The starting design is a 94-residue minibinder that lays its first strand alongside a strand of its target, 4a-hydroxytetrahydrobiopterin dehydratase from Chloroflexota, and rests its second helix against a target helix. All structures and binding effects here are computed, not measured, and may be mistaken.

Target sequence: MSDVLLDHDQVRALLDEAGLTAWKVVENALERTFATEGWPTSLLLTNAIGYICEAAWHHADIHVSYNRVVVHLTTHSAGGITMKDVELARKIEEITMWRPAEGAALSGIQRPFVS

Starting binder: SRLIIDFVAPEEDVRRLRALFDRELRAAVPPAIPIEFEERPATAADLEGIPDPDADELLQITLRFPADLPHARELRAIMRASEVVLEIDFEYRQ

Computed backbone of the complex, before any changes:
């Protein structure tokens, strides 16, 4: 299966359609910057993202700091952004930003956590 | 680099971190694959958002894991680096 390169307009349209408003295009990669509360949260988030990438068999470049995790997704073999990157971004966002529904049995975290 | 971990630590902790790095992180990756341990004086930008930046002679530490690590090795490297960072953070925040 060939990795078809997406141009920036195609990528932006796909991000908008998927509601991935925190992701943007930077230099042939998708970028997501997660704000965190400190090292425990940054490291938990990084491990979660690493797990998702392993399950997808597609990797991210991850820059971890005290209050921030920056993720870059690109398809190196294609030299840019492909549907692999968009699909992985969707799954990363879905899992990392999931919160229990209003009124569910799980109450969810009641303070700032990851954004 | 594929995984970059940046943090700020007092100079005296850097020696301990380097020893832990040599012991713990090198065990997680093949010896032929270079892992970079980099340090420089911390700047005001590096200290942004840190709750208690009160120590003298703070250093910015950067760990870089090469892009050619297998996915499973990357996860282990992340876990090992997490242990080192949390150990230092715990000792100074209790």
């Amino acid at each position: 299966m060939s990795d078809v390169l997406l141009d920036h307009d195609q990528v932006r349209a796909l991000l908008d359609e998927a509601g991935l408003t925190a992701w943007k295009v930077v230099e042939n990669a998708l970028e997501r910057t997660f704000a965190t509360e400190g090292w425990p949260t940054s490291l938990l988030l990084t491990n979660a993202i690493g797990y998702i990438c392993e399950a997808a068999w597609h990797h991210a470049d991850i820059h971890v700091s005290y209050n921030r995790v920056v993720v870059h997704l690109t398809t190196h073999s294609a030299g840019g952004i492909t549907m692999k990157d968009v699909e992985l971004a969707r799954k990363i966002e879905e899992i990392t930003m999931w919160r229990p529904a209003e009124g569910a049995a799980l109450s969810g975290i009641q303070r700032p956590f990851v954004s | 680099s594929r995984l970059i971990i940046d943090f700020v630590a007092p100079e005296e902790d850097v020696r301990r971190l380097r020893a832990l790095f040599d012991r713990e992180l090198r065990a997680a990756v093949p010896p032929a694959i270079p892992i970079e341990f980099e340090e420089r004086p911390a700047t005001a930008a590096d200290l942004e958002g840190i709750p208690d930046p009160d120590a003298d002679e703070l250093l910015q530490i950067t760990l870089r894991f090469p892009a050619d690590l297998p996915h499973a090795r990357e996860l282990r490297a992340i876990m090992r680096a997490s242990e080192v960072v949390l150990e230092i953070d715990f000792e100074y925040r209790q």

Binder residues R2, I4 and D6 make backbone hydrogen bonds with target I62 and V64, extending the target's sheet. Binder I5, F7, V85 and L86 cover a nonpolar patch formed by target W39, P40 and L43. At the other end of the second helix, binder H71 meets target E54, W57 and H59, while a binder loop leans on target Y66. Swaps are always in the binder, and each mutant is built on and compared with the reference, the best design so far.

The first mutant combines R2Y and P51N. R2 lies against target H59 and pairs its backbone with I62, while loop residue P51 rests on target Y66. The pair is worth a look because it is predicted to impair binding. The mutant has no reliable docked position, so its contacts are unknown. Losing either arginine's charge or proline's rigid ring could be responsible.

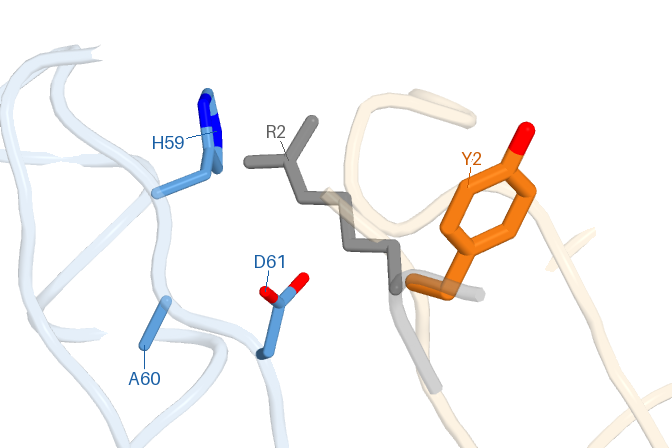
R2Y beside target H59, A60 and D61, with the old side chain in gray, the new one in orange and the target's residues in blue. In every panel, a dashed line is a polar contact in that particular model; the text goes by what most predictions agree on, which may be fewer bonds.

R2S and D6L both alter the first strand. R2 touches target H59, and D6 hydrogen-bonds to target H63 while pairing its backbone with V64. If the binder takes on these swaps, its predicted engagement with the target is severely impaired. No dependable placement emerges. Serine has little of arginine's reach and leucine has no side-chain hydrogen bond to offer, so the strand may be weakened at both ends.

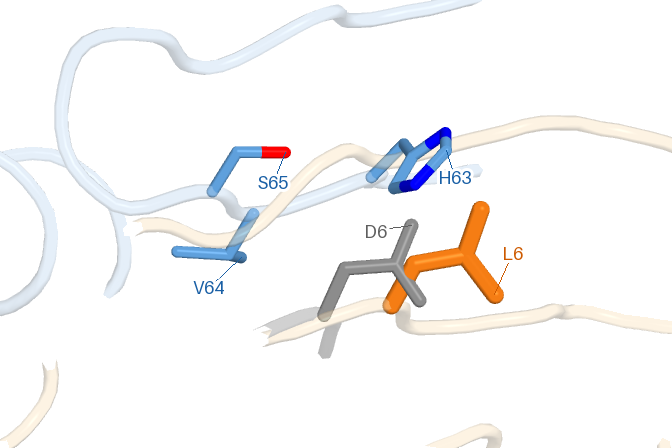
D6L near target H63, V64 and S65, with the mutant laid onto the earlier design's pose.

Next come L3V, G49K and L86T. L3 contacts target I62, G49 grazes target Y66 and N67, and L86 covers target P40 and L43. The computed verdict is an impaired binder. Its position on the target is uncertain. Valine and threonine are both shorter than leucine and less suited to reaching these nonpolar partners, though lysine in place of a flexible glycine could also matter.

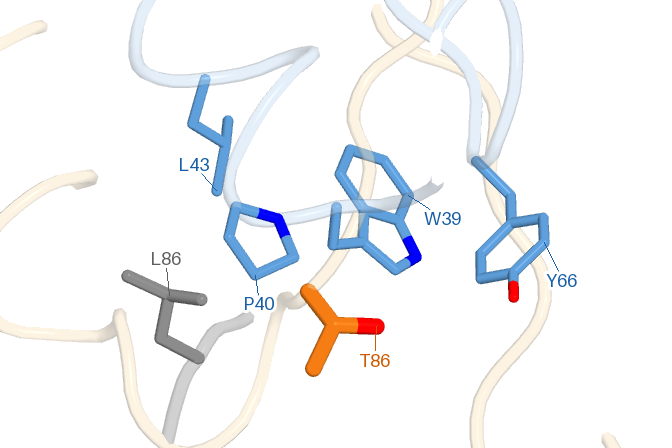
L86T near target W39, P40, L43 and Y66, with the mutant laid onto the earlier design's pose.

Another mutant pairs D6L with A72Y. D6 bonds to target H63, and A72, in the second helix, has a backbone hydrogen bond with target E54. Predicted affinity worsens sharply. The model gives no trustworthy complex. Tyrosine may crowd a close approach to the target, but D6L is common to this and an earlier steep loss, so it is also suspect.

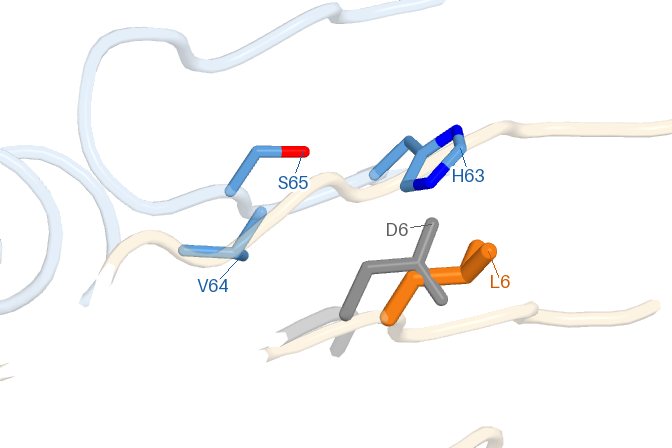
D6L and target H63, V64 and S65, with this mutant superimposed on the earlier design's pose.

G49S changes the loop glycine that skims target Y66 and N67, and V85N changes a helix residue seated on target W39 and L43. Together they merit a note for weakening predicted binding. The docking is again unresolved. Asparagine is a poor chemical match for tryptophan and leucine, which offers a plausible but unisolated cause.

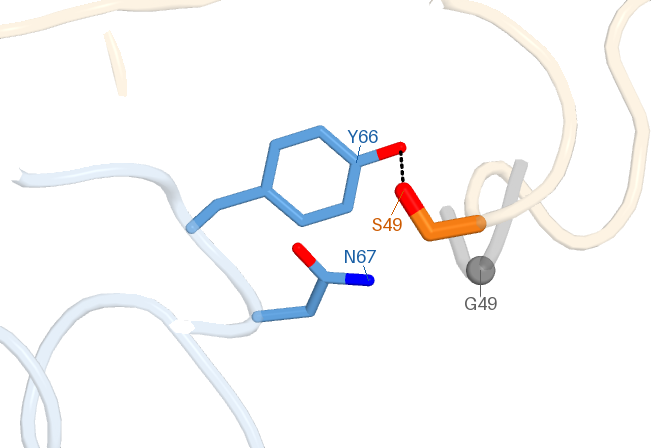
G49S beside target Y66 and N67.

L3M, D6V and I78L arrive together. L3 touches target I62, D6 bonds to target H63, and I78 lies on target T46 and N47. With these swaps, engagement is expected to stay about the same, and the reference stands. The binder shifts: M3 reaches target T46 as well as I62, and R2 gains a backbone bond with target A60. V6 keeps the backbone pairing with V64 but leaves H63. L78 has no lasting contact, H71 leaves target E54 and H59, and S82 leaves target L43. Gains along the strand may offset losses along the helix. The side-chain bond to H63 appears dispensable here, perhaps because valine suits a strand well.

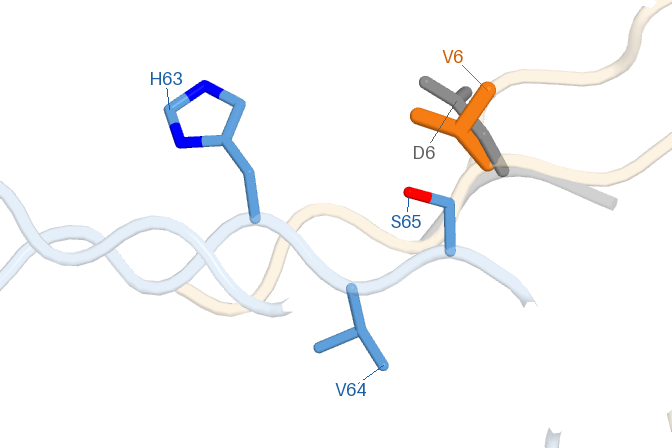
D6V beside target H63, V64 and S65.

The next swaps are A19E, P30D and M79S. A19 in the first helix and P30 in a loop make no regular target contact, while M79 in the second helix just brushes target N47. The computed verdict is a greatly improved binder, which becomes the reference with all three swaps. E19 and D30 stay off the interface, and S79 still only brushes N47. Binder E74 now meets target H59, while I5 loses target V64. These small changes do not explain so large a gain, which may come indirectly through the binder's fold or surface charge.

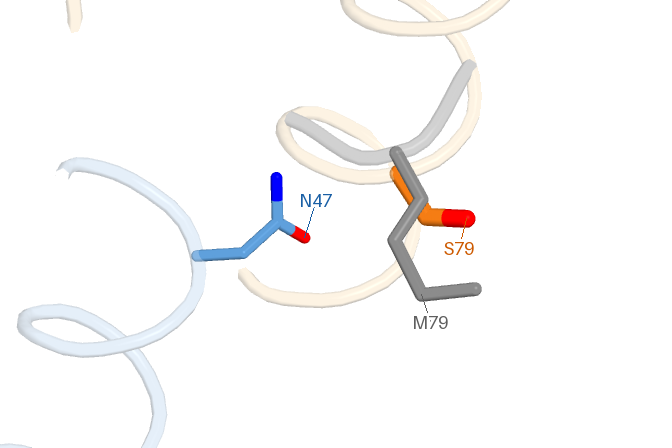
M79S beside target N47.

V29I lies in a loop and P34E in the second strand, and neither original residue holds a contact with the target. Predicted affinity improves greatly, and both swaps are carried into the new reference. The new side chains also stay off the interface, but the first strand engages more fully. R2 gains a hydrogen bond with target D61, and their side chains form a salt bridge in this design. I5 regains target V64, and D6 rests against target S65. Replacing proline frees a backbone amide, so the binder's sheet may be better ordered, although the two swaps cannot be separated.

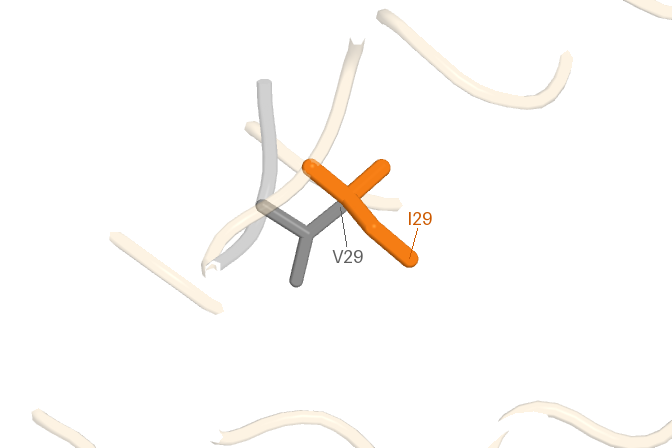
V29I, with no target residue close enough to be drawn.

A45T, E74A and V85S follow. Loop residue A45 grazes target R68, E74 lies against target H59, and V85 covers target W39 and L43. The set is notable for a large drop in predicted binding. T45 still grazes R68, but A74 and S85 lose their partners. L75 picks up target T46 and N47, while R2 loses its salt bridge, P51 leaves target Y66 and H71 leaves target E54. Shortening side chains at both ends of the helix probably unseats it, and serine, like asparagine, is a poor fit for the nonpolar patch.

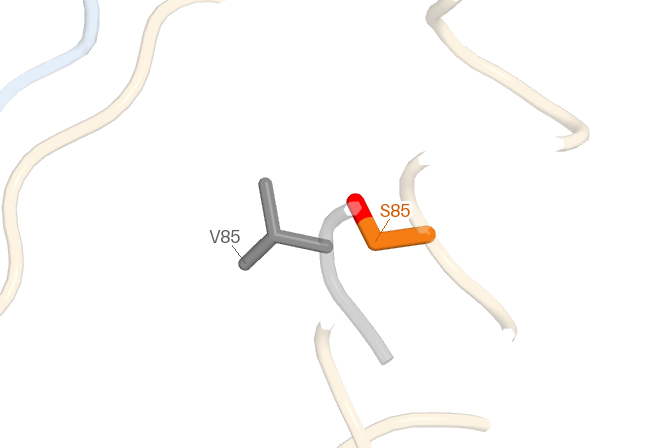
V85S with the old binder laid onto the new pose and no target residue near enough to draw.

D6S comes with the loop swaps G49M and I50V. D6 touches target H63, V64 and S65, G49 skims target Y66 and N67, and I50 rests on Y66. If the binder takes these on, its modelled engagement is strongly impaired. S6 keeps the hydrogen bonds to H63 and V64 but no longer lies snugly against H63 or S65. M49 takes up Y66 as the shorter V50 lets go. Also lost are the R2 salt bridge, I5's contact with target V64 and E48's backbone bond with target N67. The remodelled loop or the smaller strand residue may disturb the wider fit.

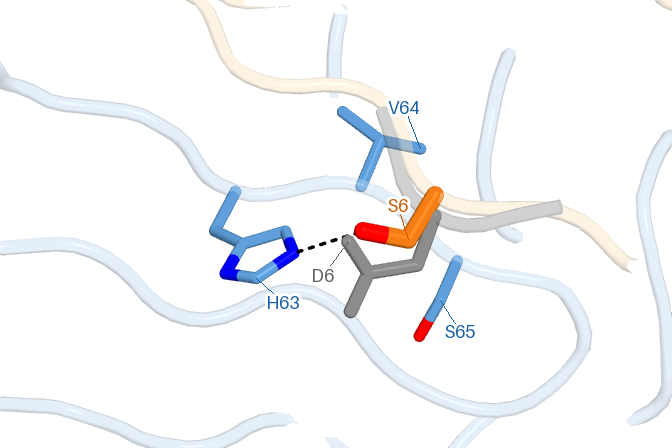
D6S beside target H63, V64 and S65.

Another set is S1A, L3M and E74K. S1 lightly touches target H59, A60 and D61, L3 contacts target I62, and E74 meets target H59. The computed verdict is a much poorer binder. A1 and M3 keep the old partners, but K74 leaves H59. D6 trades its close fit against target S65 for a hydrogen bond, and I78 reaches target V64, while the R2 salt bridge and H71's contact with target E54 disappear. Since L3M appeared earlier without a net loss, the charge reversal at 74 is the likelier culprit.

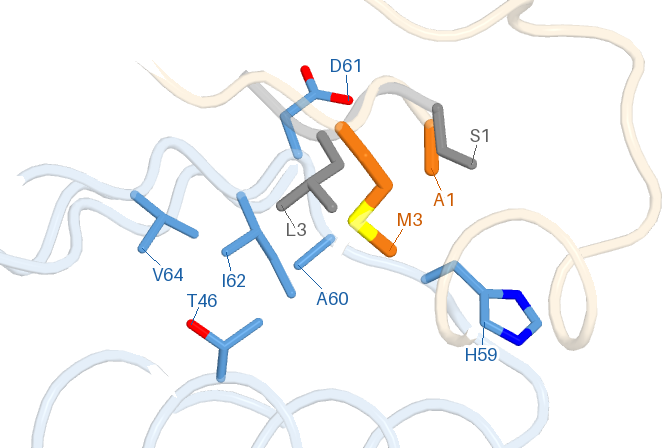
S1A and L3M near target T46, H59, A60, D61, I62 and V64.

L3F, A72L and I78V change only nonpolar residues. L3 contacts target I62, A72 now merely grazes target E54, and I78 lies on target N47. Predicted affinity falls steeply. No convincing bound arrangement is found. Phenylalanine and leucine may add more bulk than this fit allows, as tyrosine may have done at 72, while valine shortens the reach at 78.

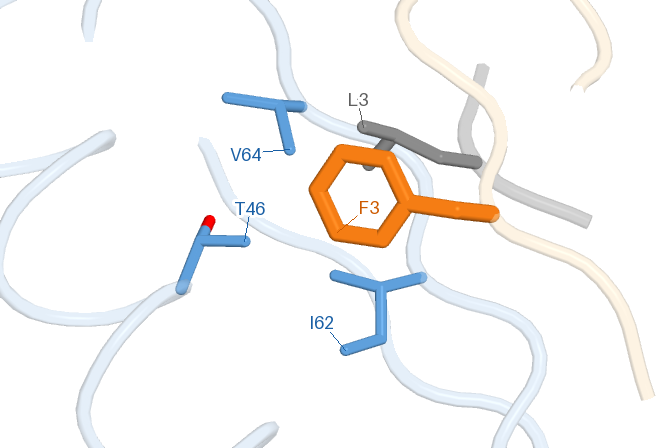
L3F near target T46, I62 and V64.

E48H alters a loop residue with a backbone hydrogen bond to target N67, and Q60L alters a third-strand residue that brushes target H63. The pair deserves attention because it is predicted to weaken binding greatly. H48 only skims Y66 and N67, and L60 makes no sustained contact. The R2 salt bridge goes too, as do L3's contact with target I62 and P51's with target Y66. Such scattered losses suggest that the binder sits differently, though the contacts do not show why.

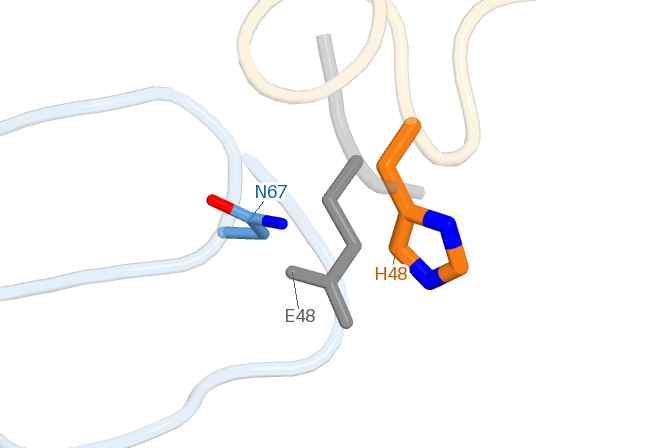
E48H beside target N67.

F7R and L86Y act on the same patch. F7 rests on target W39, and L86 now covers target W39, P40 and L43. With both swaps, predicted engagement is heavily impaired. The binder cannot be placed with any certainty. Arginine brings charge to a nonpolar surface, and tyrosine's rigid ring and hydroxyl may fit poorly where leucine did.

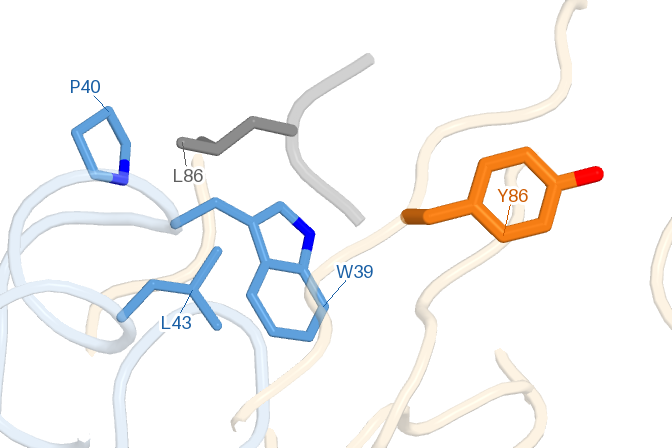
L86Y near target W39, P40 and L43, with the mutant laid onto the earlier design's pose.

H71F and E74H sit a helical turn apart. H71 touches target E54, W57 and H59, and E74 also touches H59. The computed verdict is a far weaker binder. F71 lies on target G50 instead, and H74 has no stable partner. On the strand, L3 loses target I62, I5 loses V64 and D6 loses S65. The original polar pair probably helps hold the helix in register, with consequences across the interface.

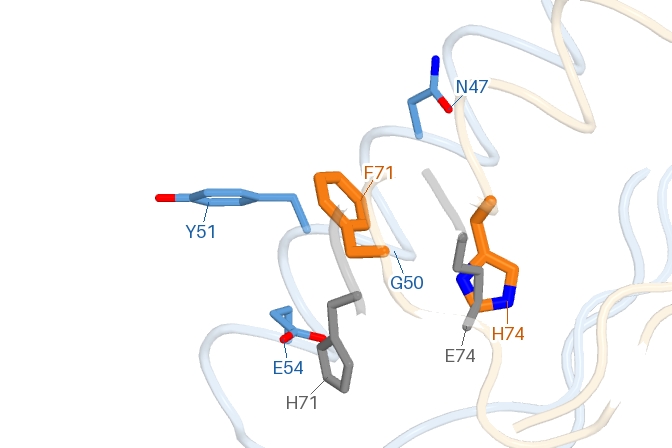
H71F and E74H near target N47, G50, Y51 and E54, with the old binder laid onto the new pose.

I5F, I50Y and H71N touch separate regions. I5 contacts target W39 and V64, I50 rests on target Y66, and H71 meets target E54, W57 and H59. Predicted affinity worsens. F5 keeps V64 but exchanges W39 for L43, and Y50 loses Y66. N71 keeps W57 and H59, adding a hydrogen bond to H59, but leaves E54. L3 also loses target I62, and D6 loses target S65. Asparagine seems a closer stand-in for histidine than phenylalanine was, so the cost may lie partly with the bulky rings at 5 and 50.

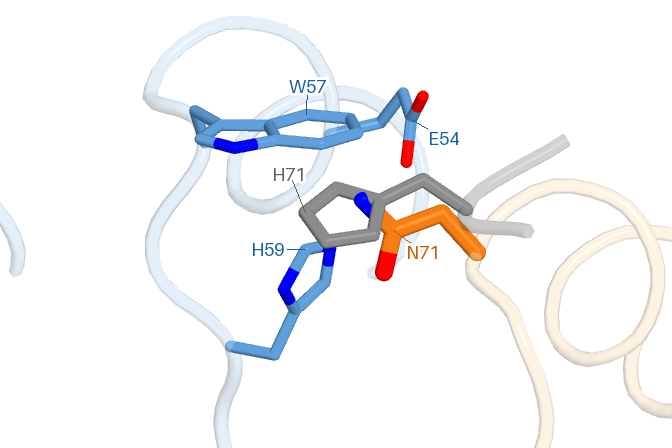
H71N beside target E54, W57 and H59.

The best design overall carries A19E, V29I, P30D, P34E and M79S. It is predicted to bind far better than the start, with a confidently modelled interface.

Final binder: SRLIIDFVAPEEDVRRLRELFDRELRAAIDPAIEIEFEERPATAADLEGIPDPDADELLQITLRFPADLPHARELRAISRASEVVLEIDFEYRQ

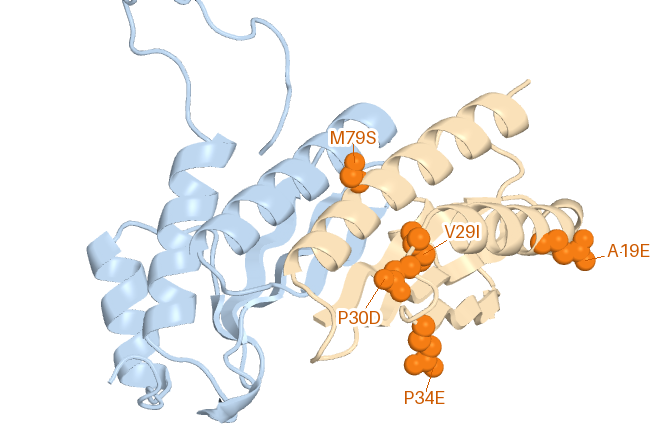
The whole final complex, with the target in pale blue, the binder in pale orange and side chains that differ from the start as orange spheres.

The predictions favor a binder whose first strand pairs with target I62 and V64, with R2 forming a salt bridge to target D61 and a medium-sized nonpolar residue at 3. Position 6 does well with aspartate against target H63 and S65, though valine passes in one combination. The target patch of W39, P40 and L43 is best served by nonpolar I5, F7, V85 and L86, with D89 also touching W39. Around target E54, W57 and H59, the preference is for polar H71, acidic E74 and a small residue at 72. Binder L75, I78 and S82 follow the target helix, with S82 hydrogen-bonding to N47, and the loop does best keeping E48, G49, I50 and P51 beside target Y66 and N67.

The predictions discourage polar or charged residues on the W39 patch, added bulk at 72, leucine at 6, and replacing R2 or E74. Every mutant combines swaps, so these preferences are inferences. The large predicted gains come from swaps at the margin of the interface or away from it, which favors keeping the contact residues and refining the scaffold that holds them.